Designing a nanobody against immunity protein Imm1

The target is immunity protein Imm1 from Myxococcota, possibly a single domain of it: MSAISIHGDSWRGIQNDEWQIHMPSWDDVDNAIRRLDAKRYTILTIQGPEEQHLAIGGGAGRYVVYATFDNYQFWNLLGDSADGGMVLLNAGGQEGDYPTVQVVGLQQARSAARSFFVDLKLEPSLQWEKQ

The starting binder is a nanobody: EVQLVESGGGVVQPGGSLRLSCAASGSPFFFLYRAWYRQAPGKQRELVALISIFGSQYSADSVKGRFTISRVNAKDTVYLQMNSLRPEDTALYYCYMKRGIRGEKYEYWGQGTLVTVSS

Structure prediction before any mutation:
């Protein structure tokens, strides 16, 4: 029997009060994605039964997403923009510069998470790039 | 337990290049980022360069354009390519990993590798 869990952060200053939900429903996952605000809640990870996981960083309308199935190859979700610029995002409690092409909206992040949650695979209607 | 092992330090002339390596062993995990820090004699430890699990890279202003961090996931190794070295780059260089939100320990440090830039 496969176990899936989700894990996230919750920042108060320099203190991170990590949280998790074992065997979440999709509503649990979706609520956690919607709660991301790039300040207090900055990363959500969906952990599969083995090495597979998908992570969503950022929040408040701007997200970066990766997935891995073997913890060696990582796939970045690509958004719709082809701009060459950079966006500063807080993901996992760490600010970083991200290529604009890797920044996606809420619906893209939710769609990527849904396919990983249900089928443990990359959402085929989205564009992914190997890191 | 995770262990980080640096290599590649040494003595080099101003304007020269070095490549530092940091291999992670123990248990390959999900991590938030890998980084290089340095500490010169009498100074505070400072962030030099960082690469996140999402692929984002950062370099300190003092090394921007000269130092590049890179990562080879299959080997659990990050590199710091240091070009156009200056005497003020002389320091003990540490590799660093911030782990993901699972587990008991968030941060790992290497023992450091010395870089000396002198004529």
């Amino acid at each position: 029997m496969s176990a899936i869990s989700i894990h996230g952060d919750s920042w108060r200053g320099i203190q991170n009060d990590e949280w998790q939900i074992h065997m979440p429903s999709w509503d649990d996952v979706d609520n956690a994605i919607r709660r991301l605000d790039a300040k207090r809640y900055t990363i959500l990870t969906i952990q599969g039964p083995e090495e597979q996981h998908l992570a969503i960083g950022g929040g408040a309308g701007r997200y970066v997403v990766y997935a891995t199935f073997d913890n060696y190859q990582f796939w970045n979700l690509l958004g719709d923009s082809a701009d060459g610029g950079m966006v500063l995002l807080n993901a996992g409690g760490q600010e970083g510069d991200y290529p604009t092409v890797q920044v996606v909206g809420l619906q893209q992040a939710r769609s990527a998470a849904r396919s990983f949650f249900v089928d443990l695979k990359l959402e085929p209607s989205l564009q992914w790039e190997k890191q | 337990e995770v262990q980080l092992v640096e290599s590649g330090g040494g003595v080099v002339q101003p304007g020269g290049s070095l490549r530092l390596s940091c291999a992670a062993s123990g248990s390959p995990f999900f991590f938030l980022y890998r980084a290089w820090y340095r500490q010169a004699p009498g100074k505070q430890r400072e962030l030099v360069a960082l690469i996140s699990i999402f692929g984002s890279q950062y370099s300190a202003d003092s090394v921007k354009g000269r130092f590049t961090i890179s990562r080879v996931n299959a080997k659990d190794t990050v590199y710091l390519q240091m070009n156009s070295l200056r005497p003020e780059d002389t320091a003990l260089y540490y590799c660093y990993m911030k782990r993901g939100i699972r587990g008991e320990k968030y941060e790992y440090w290497g023992q450091g590798t010395l870089v000396t830039v002198s004529s």

The site lies mainly on the target's strands and nearby loops. From the binder's CDR2, F54 sits among target I43, A55, G57, V64, V65, Y66, A91 and Y98. CDR1 reaches target H53 and Q94, and CDR3 meets target E18. Numbering runs sequentially along each chain, without an antibody scheme.

All structures and outcomes here are computed, not measured. Each mutant is compared with the parent sequence, meaning the best design so far. Residues belong to the binder unless marked as the target's.

Would F31I loosen the binder's grip?

Result: No, the predicted grip stays about the same. Neither side chain at this CDR1 position makes steady contact with the target, so there is probably little to gain or lose. F31 stays.

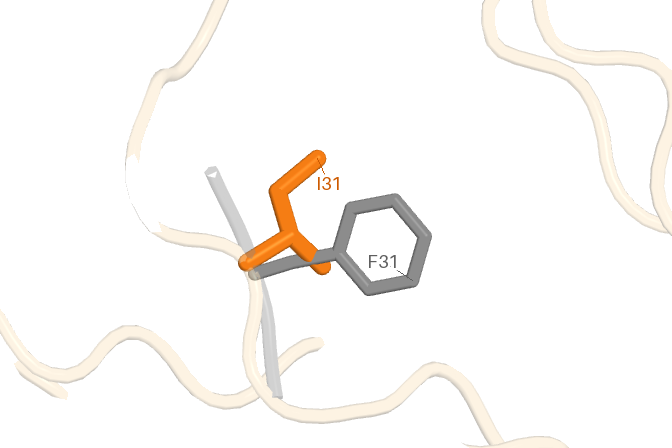
F31I, with no target residue near enough to draw; close-ups show old side chains in gray, new ones in orange and target residues in blue. These views use one predicted model apiece and draw its polar contacts as dashes; the text counts only contacts that most of the models share.

Is binding stronger or weaker with F54L+Y106L?

Result: Weaker, by prediction, and the mutant is dropped. F54 nestles in its largely hydrophobic pocket and makes a backbone hydrogen bond to target N76, while Y106 in CDR3 rests on target E18. The mutant has no reliable modelled pose. Leucine may fill the pocket less well, but either change could be responsible.

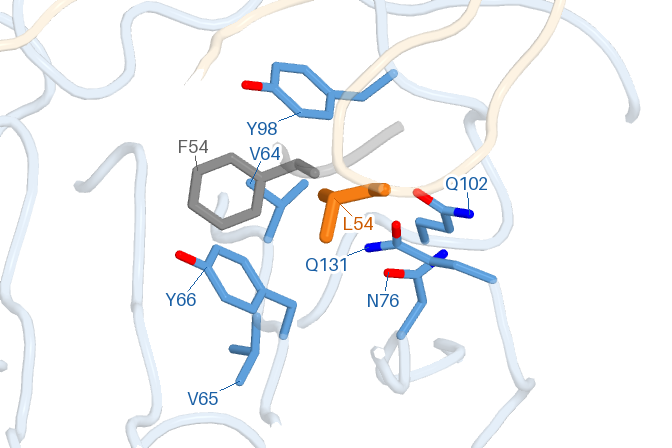
F54L with target V64, V65, Y66, N76 and Y98.

How does F30Y+Y33K compare with the parent sequence?

Result: Its predicted affinity falls short, so it is set aside. In CDR1, F30 lies against target H53 and Y33 against target Q94. The mutant cannot be placed with confidence. Trading the Y33 ring for a flexible, charged chain could be costly, though the added hydroxyl at 30 may also matter.

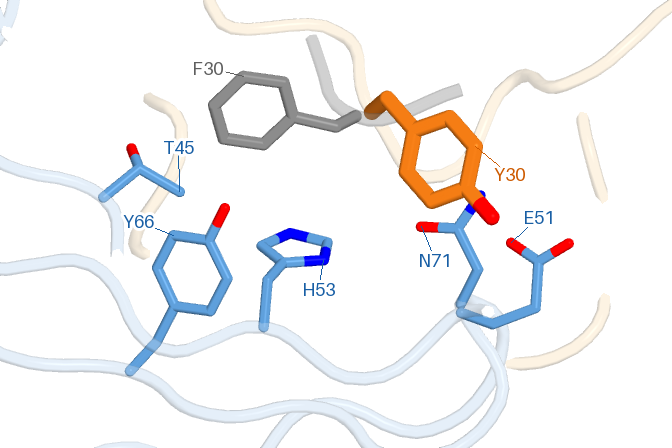
F30Y laid onto the earlier pose, near target H53, Y66 and N71.

Would you keep R34M+Q57T or drop it?

Result: Keep it; predicted binding improves, and this becomes the parent sequence. Position 34 in CDR1 has no steady target contact before or after, and position 57 in CDR2 only grazes target D97 either way. F54 even loses contact with target A91, and framework R71 its hydrogen bond to target Q131. The contacts don't explain the gain.

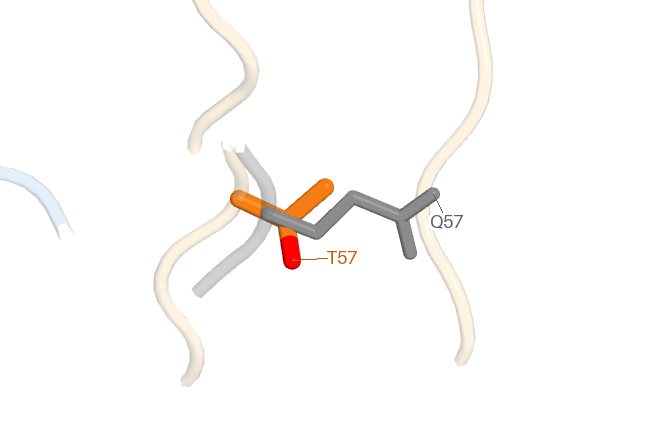
Q57T, with no target residue near enough to draw.

Would I101N+R102Y lose grip on the target?

Result: No, the computed grip is about equal, and the parent sequence stands. In CDR3, I101 touches target H7, G8, E18 and I43, whereas asparagine retains only the first. Position 102 trades packing on target H7 for a backbone hydrogen bond to target E18, and framework N73 gains a bond to target Q131. Gains and losses may cancel.

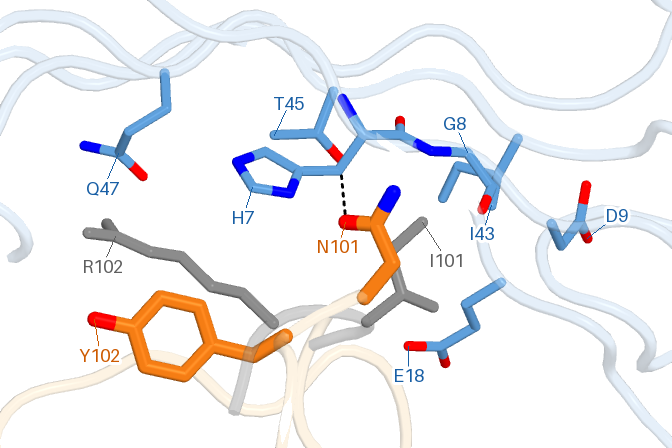
I101N+R102Y with target H7, G8, E18 and I43.

Stronger or weaker with G100W?

Result: Much weaker in the prediction, so G100 stays. This CDR3 glycine has no steady target contact, yet tryptophan leaves no dependable pose. The loop may need glycine's flexibility, or lack room for a large ring.

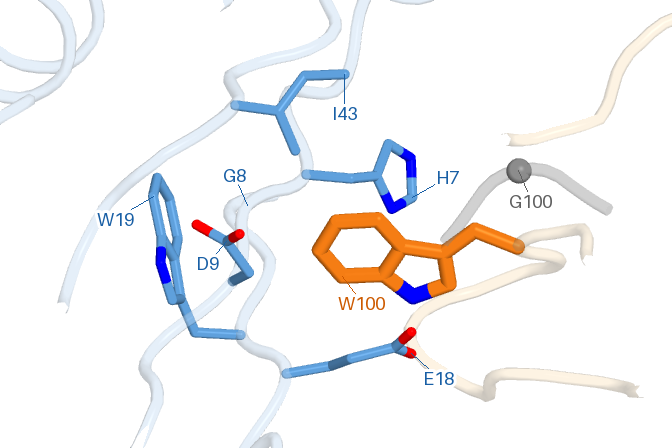
G100W laid onto the earlier pose, near target H7, E18, W19 and I43.

How does Y33L+F54L measure up?

Result: It falls far short in predicted affinity and is dropped. In the parent sequence, Y33 packs against target Q94 and hydrogen bonds to the backbone of target A91 and Q94, while F54 occupies the pocket. Leucine offers neither a hydroxyl nor a flat ring, and the pose becomes uncertain. The blame cannot be divided between the two changes.

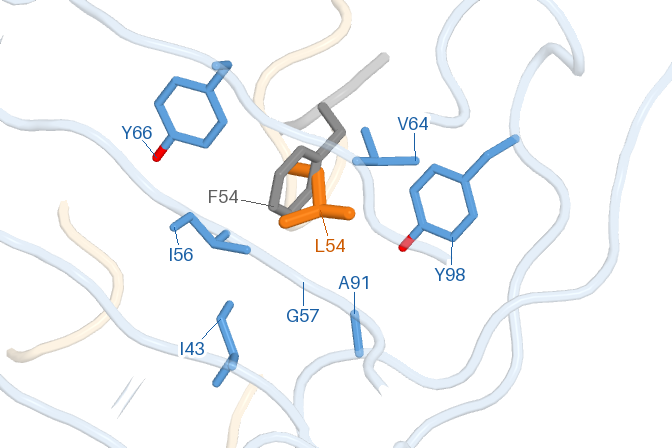
F54L with target I43, V64, Y66, A91 and Y98.

Keep or drop F54D?

Result: Drop it; predicted binding suffers badly. No convincing pose remains once the ring against target I43, V64, Y66 and their neighbours is gone. Burying a small, charged group among hydrophobic side chains is costly, and this single change suggests that F54 is an anchor.

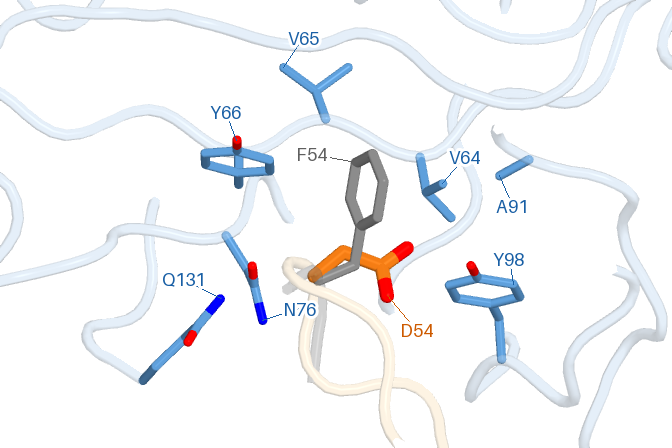
F54D laid onto the earlier pose, near target V64, V65, Y66 and Y98.

Would S56G loosen the grip?

Result: No, the predicted grip tightens greatly, making this the parent sequence. S56 in CDR2 hydrogen bonds to the backbone of target D97 and leans on target Y98, while glycine only brushes them. However, T57 now forms a backbone-to-backbone hydrogen bond with target D97, F54 regains target A91 and N73 bonds to target Q131, although F54's bond to target N76 goes. Glycine probably lets the loop settle better against the target's strand.

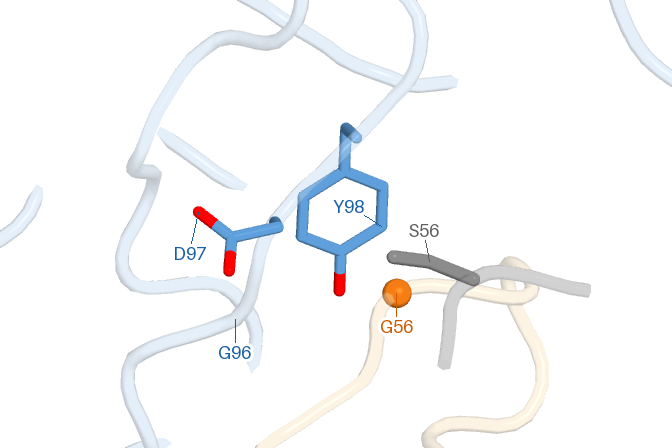
S56G with target G96, D97 and Y98.

Is I53L+Y58H stronger or weaker?

Result: Weaker, as computed, and it is not kept. In CDR2, L53 preserves the contact with target Y66, adding target F74 and a backbone bond to target Q131. Position 58 stays marginal, near target E95. Elsewhere, R71 replaces N73 in bonding to target Q131, and Y33 loses its packing on target G92 and its bond to target Q94, which may outweigh the additions.

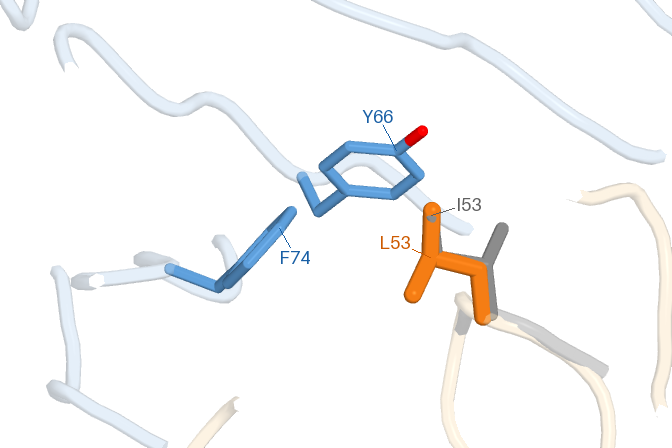
I53L with target Y66 and F74.

How does F30P compare?

Result: It outperforms the parent sequence in predicted affinity and takes its place. Proline holds the contact with target H53 and adds target N71. An aromatic ring seems unnecessary here, and proline's rigidity may steady CDR1.

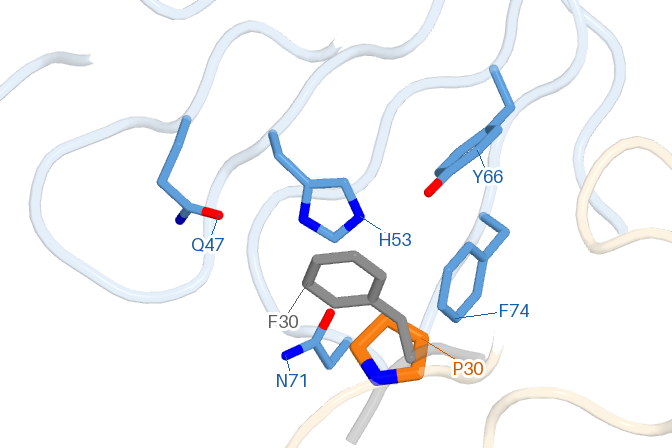
F30P with target H53, N71 and F74.

Would you keep Y58N+K105A?

Result: Keep it; modelled binding improves, and both changes carry forward. Y58 only skims target E95, whereas asparagine's short amide hydrogen bonds to that residue's backbone. In CDR3, K105 grazes target N16 and E18, and alanine only the latter. The new bond is a plausible cause, but neither change is tested alone.

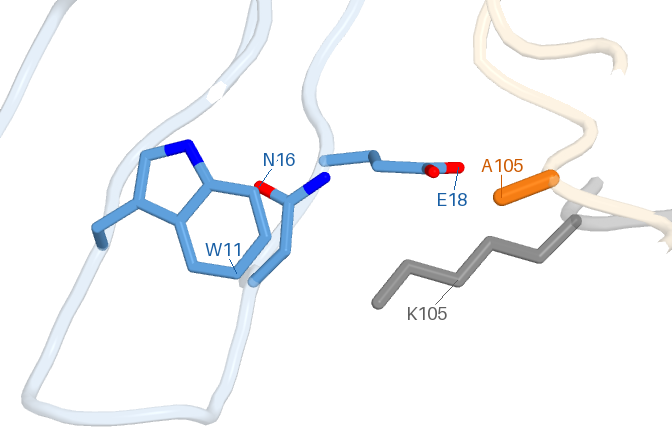
K105A with target W11, N16 and E18.

Would S52E+G103L lose grip?

Result: Yes, the predicted grip loosens sharply, and the mutant is dropped. In CDR2, E52 keeps serine's hydrogen bond to target Y98 and adds packing on target Q94. In CDR3, L103 packs and bonds with target E18, which glycine hardly reaches. But Y33 loses target G92, and I101, though gaining target I43, loses its backbone bond to target T45. The larger side chains may displace their neighbours.

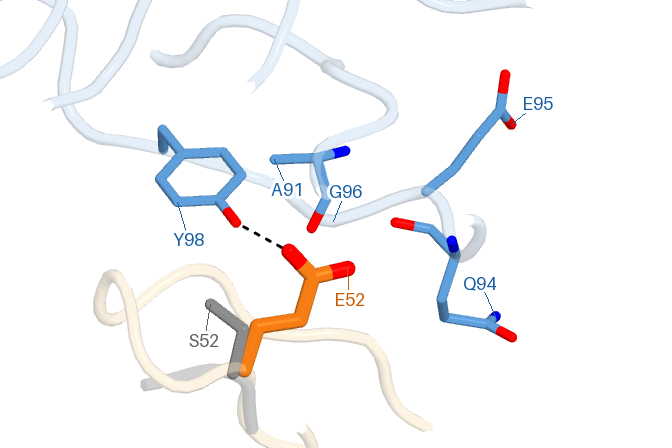
S52E with target A91, Q94 and Y98.

Stronger or weaker with S52D+G56P?

Result: Far weaker by prediction, so neither change stays. D52 still bonds to target Y98, and both new residues pack against it. Despite gains at target F74 and N76, F54 loses target I43 and I56, and Y33 loses target G92. Proline may restrict the loop, or aspartate's charge may sit poorly near target E95 and D97.

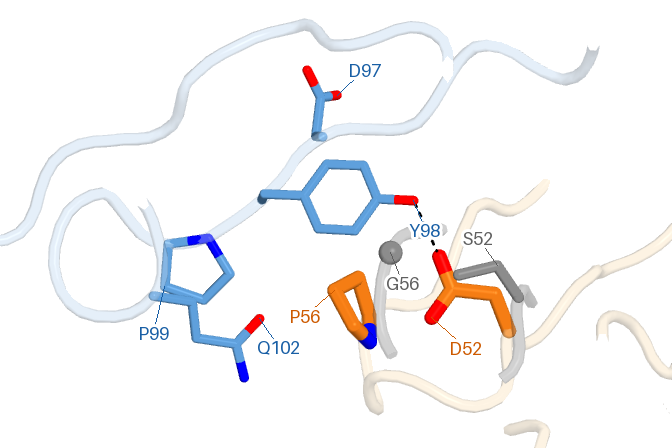
S52D+G56P with target D97, Y98 and P99.

How does S52M+I53H fare against the parent sequence?

Result: Its computed affinity falls short, and it is discarded. Methionine packs against target A91, Q94 and Y98 but gives up serine's hydrogen bond. Histidine keeps isoleucine's contacts and adds target F74. Other contacts appear too, but Y33 and N58 lose their bonds to the backbone of target Q94 and E95. The extra packing apparently fails to compensate.

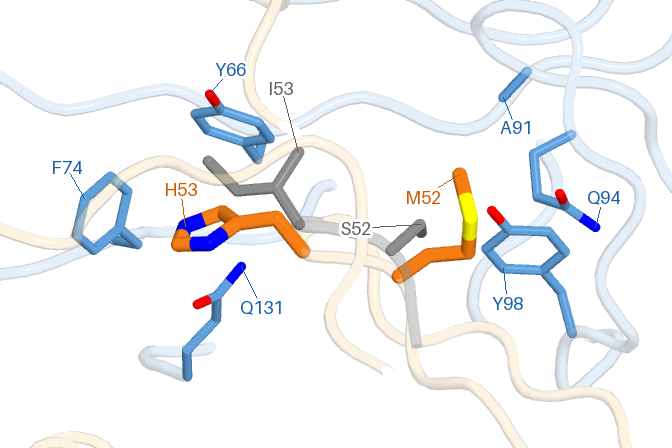
S52M+I53H with target Y66, F74, Q94 and Y98.

Keep or drop R102S+A105K?

Result: Drop it; predicted binding suffers. R102 lies along target H7 and Q47 and hydrogen bonds to the latter. Serine bonds to target E18 instead, and the restored lysine finds no steady partner. I101 lets go of target T45 and Y33 of target G92, suggesting a shift that spreads beyond CDR3.

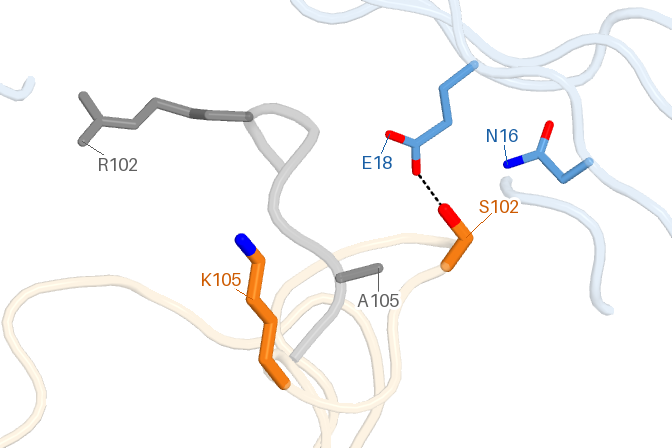
R102S+A105K near target N16 and E18, with the old binder laid onto the new pose.

Would I101V loosen the grip?

Result: No, the predicted grip barely shifts, and I101 stays. Both branched side chains pack against target T45, and both residues bond to it through their backbone. Isoleucine's extra carbon appears dispensable.

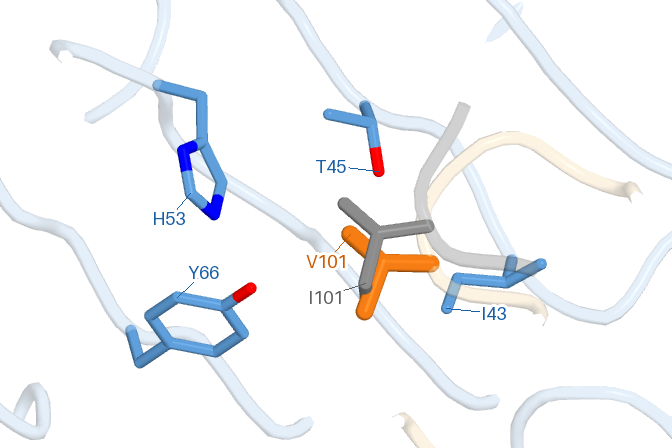
I101V with target I43, T45 and H53.

Is L50F+S52G stronger or weaker?

Result: Much weaker in the prediction, so it is dropped. In CDR2, F50 touches target Q94 as leucine does, but glycine cannot make serine's bond to target Y98. Y33 loses target G92 and its bond to target Q94, and I53 its backbone bond to target Q131. Crowding at 50, the missing hydroxyl at 52, or both could be responsible.

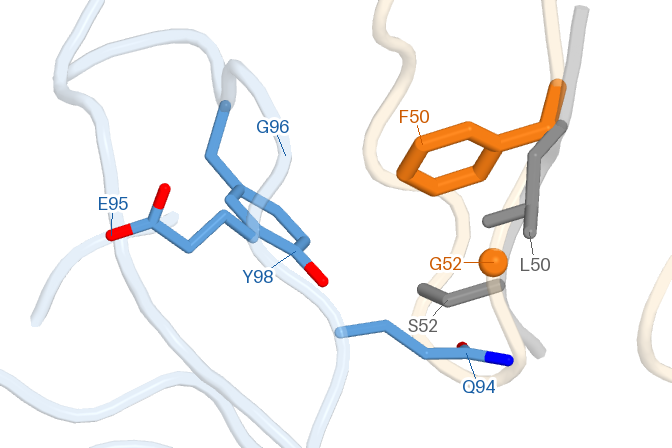
L50F+S52G with target Q94, E95 and Y98.

The best design carries F30P+R34M+S56G+Q57T+Y58N+K105A. It has a confidently modelled interface and is predicted to bind far better than the start.

Its sequence is: EVQLVESGGGVVQPGGSLRLSCAASGSPFPFLYMAWYRQAPGKQRELVALISIFGGTNSADSVKGRFTISRVNAKDTVYLQMNSLRPEDTALYYCYMKRGIRGEAYEYWGQGTLVTVSS

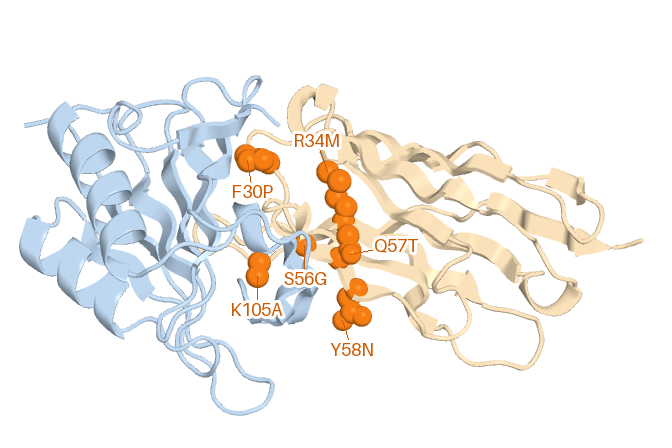
The final complex, with the target in pale blue, the binder in pale orange and side chains that differ from the start as orange spheres.

So what does Imm1 want from a binder? The predictions favor phenylalanine at 54, filling the hydrophobic pocket around target I43, V64, Y66 and Y98. They favor glycine at 56, with T57 and N58 hydrogen bonding to the backbone of target D97 and E95. In CDR1 they favor proline at 30 and tyrosine at 33, whose packing on target G92 disappears in every losing mutant with a usable pose.

The small, polar S52 bonds to target Y98, and every mutant replacing it fares worse, though each also carries another change. In CDR3, isoleucine or valine at 101 suits target T45, while R102 reaches target H7 and Q47. The predictions argue against aspartate at 54 and tryptophan at 100 and, less directly, against leucine at 54 or added bulk that gains contacts while disturbing Y33.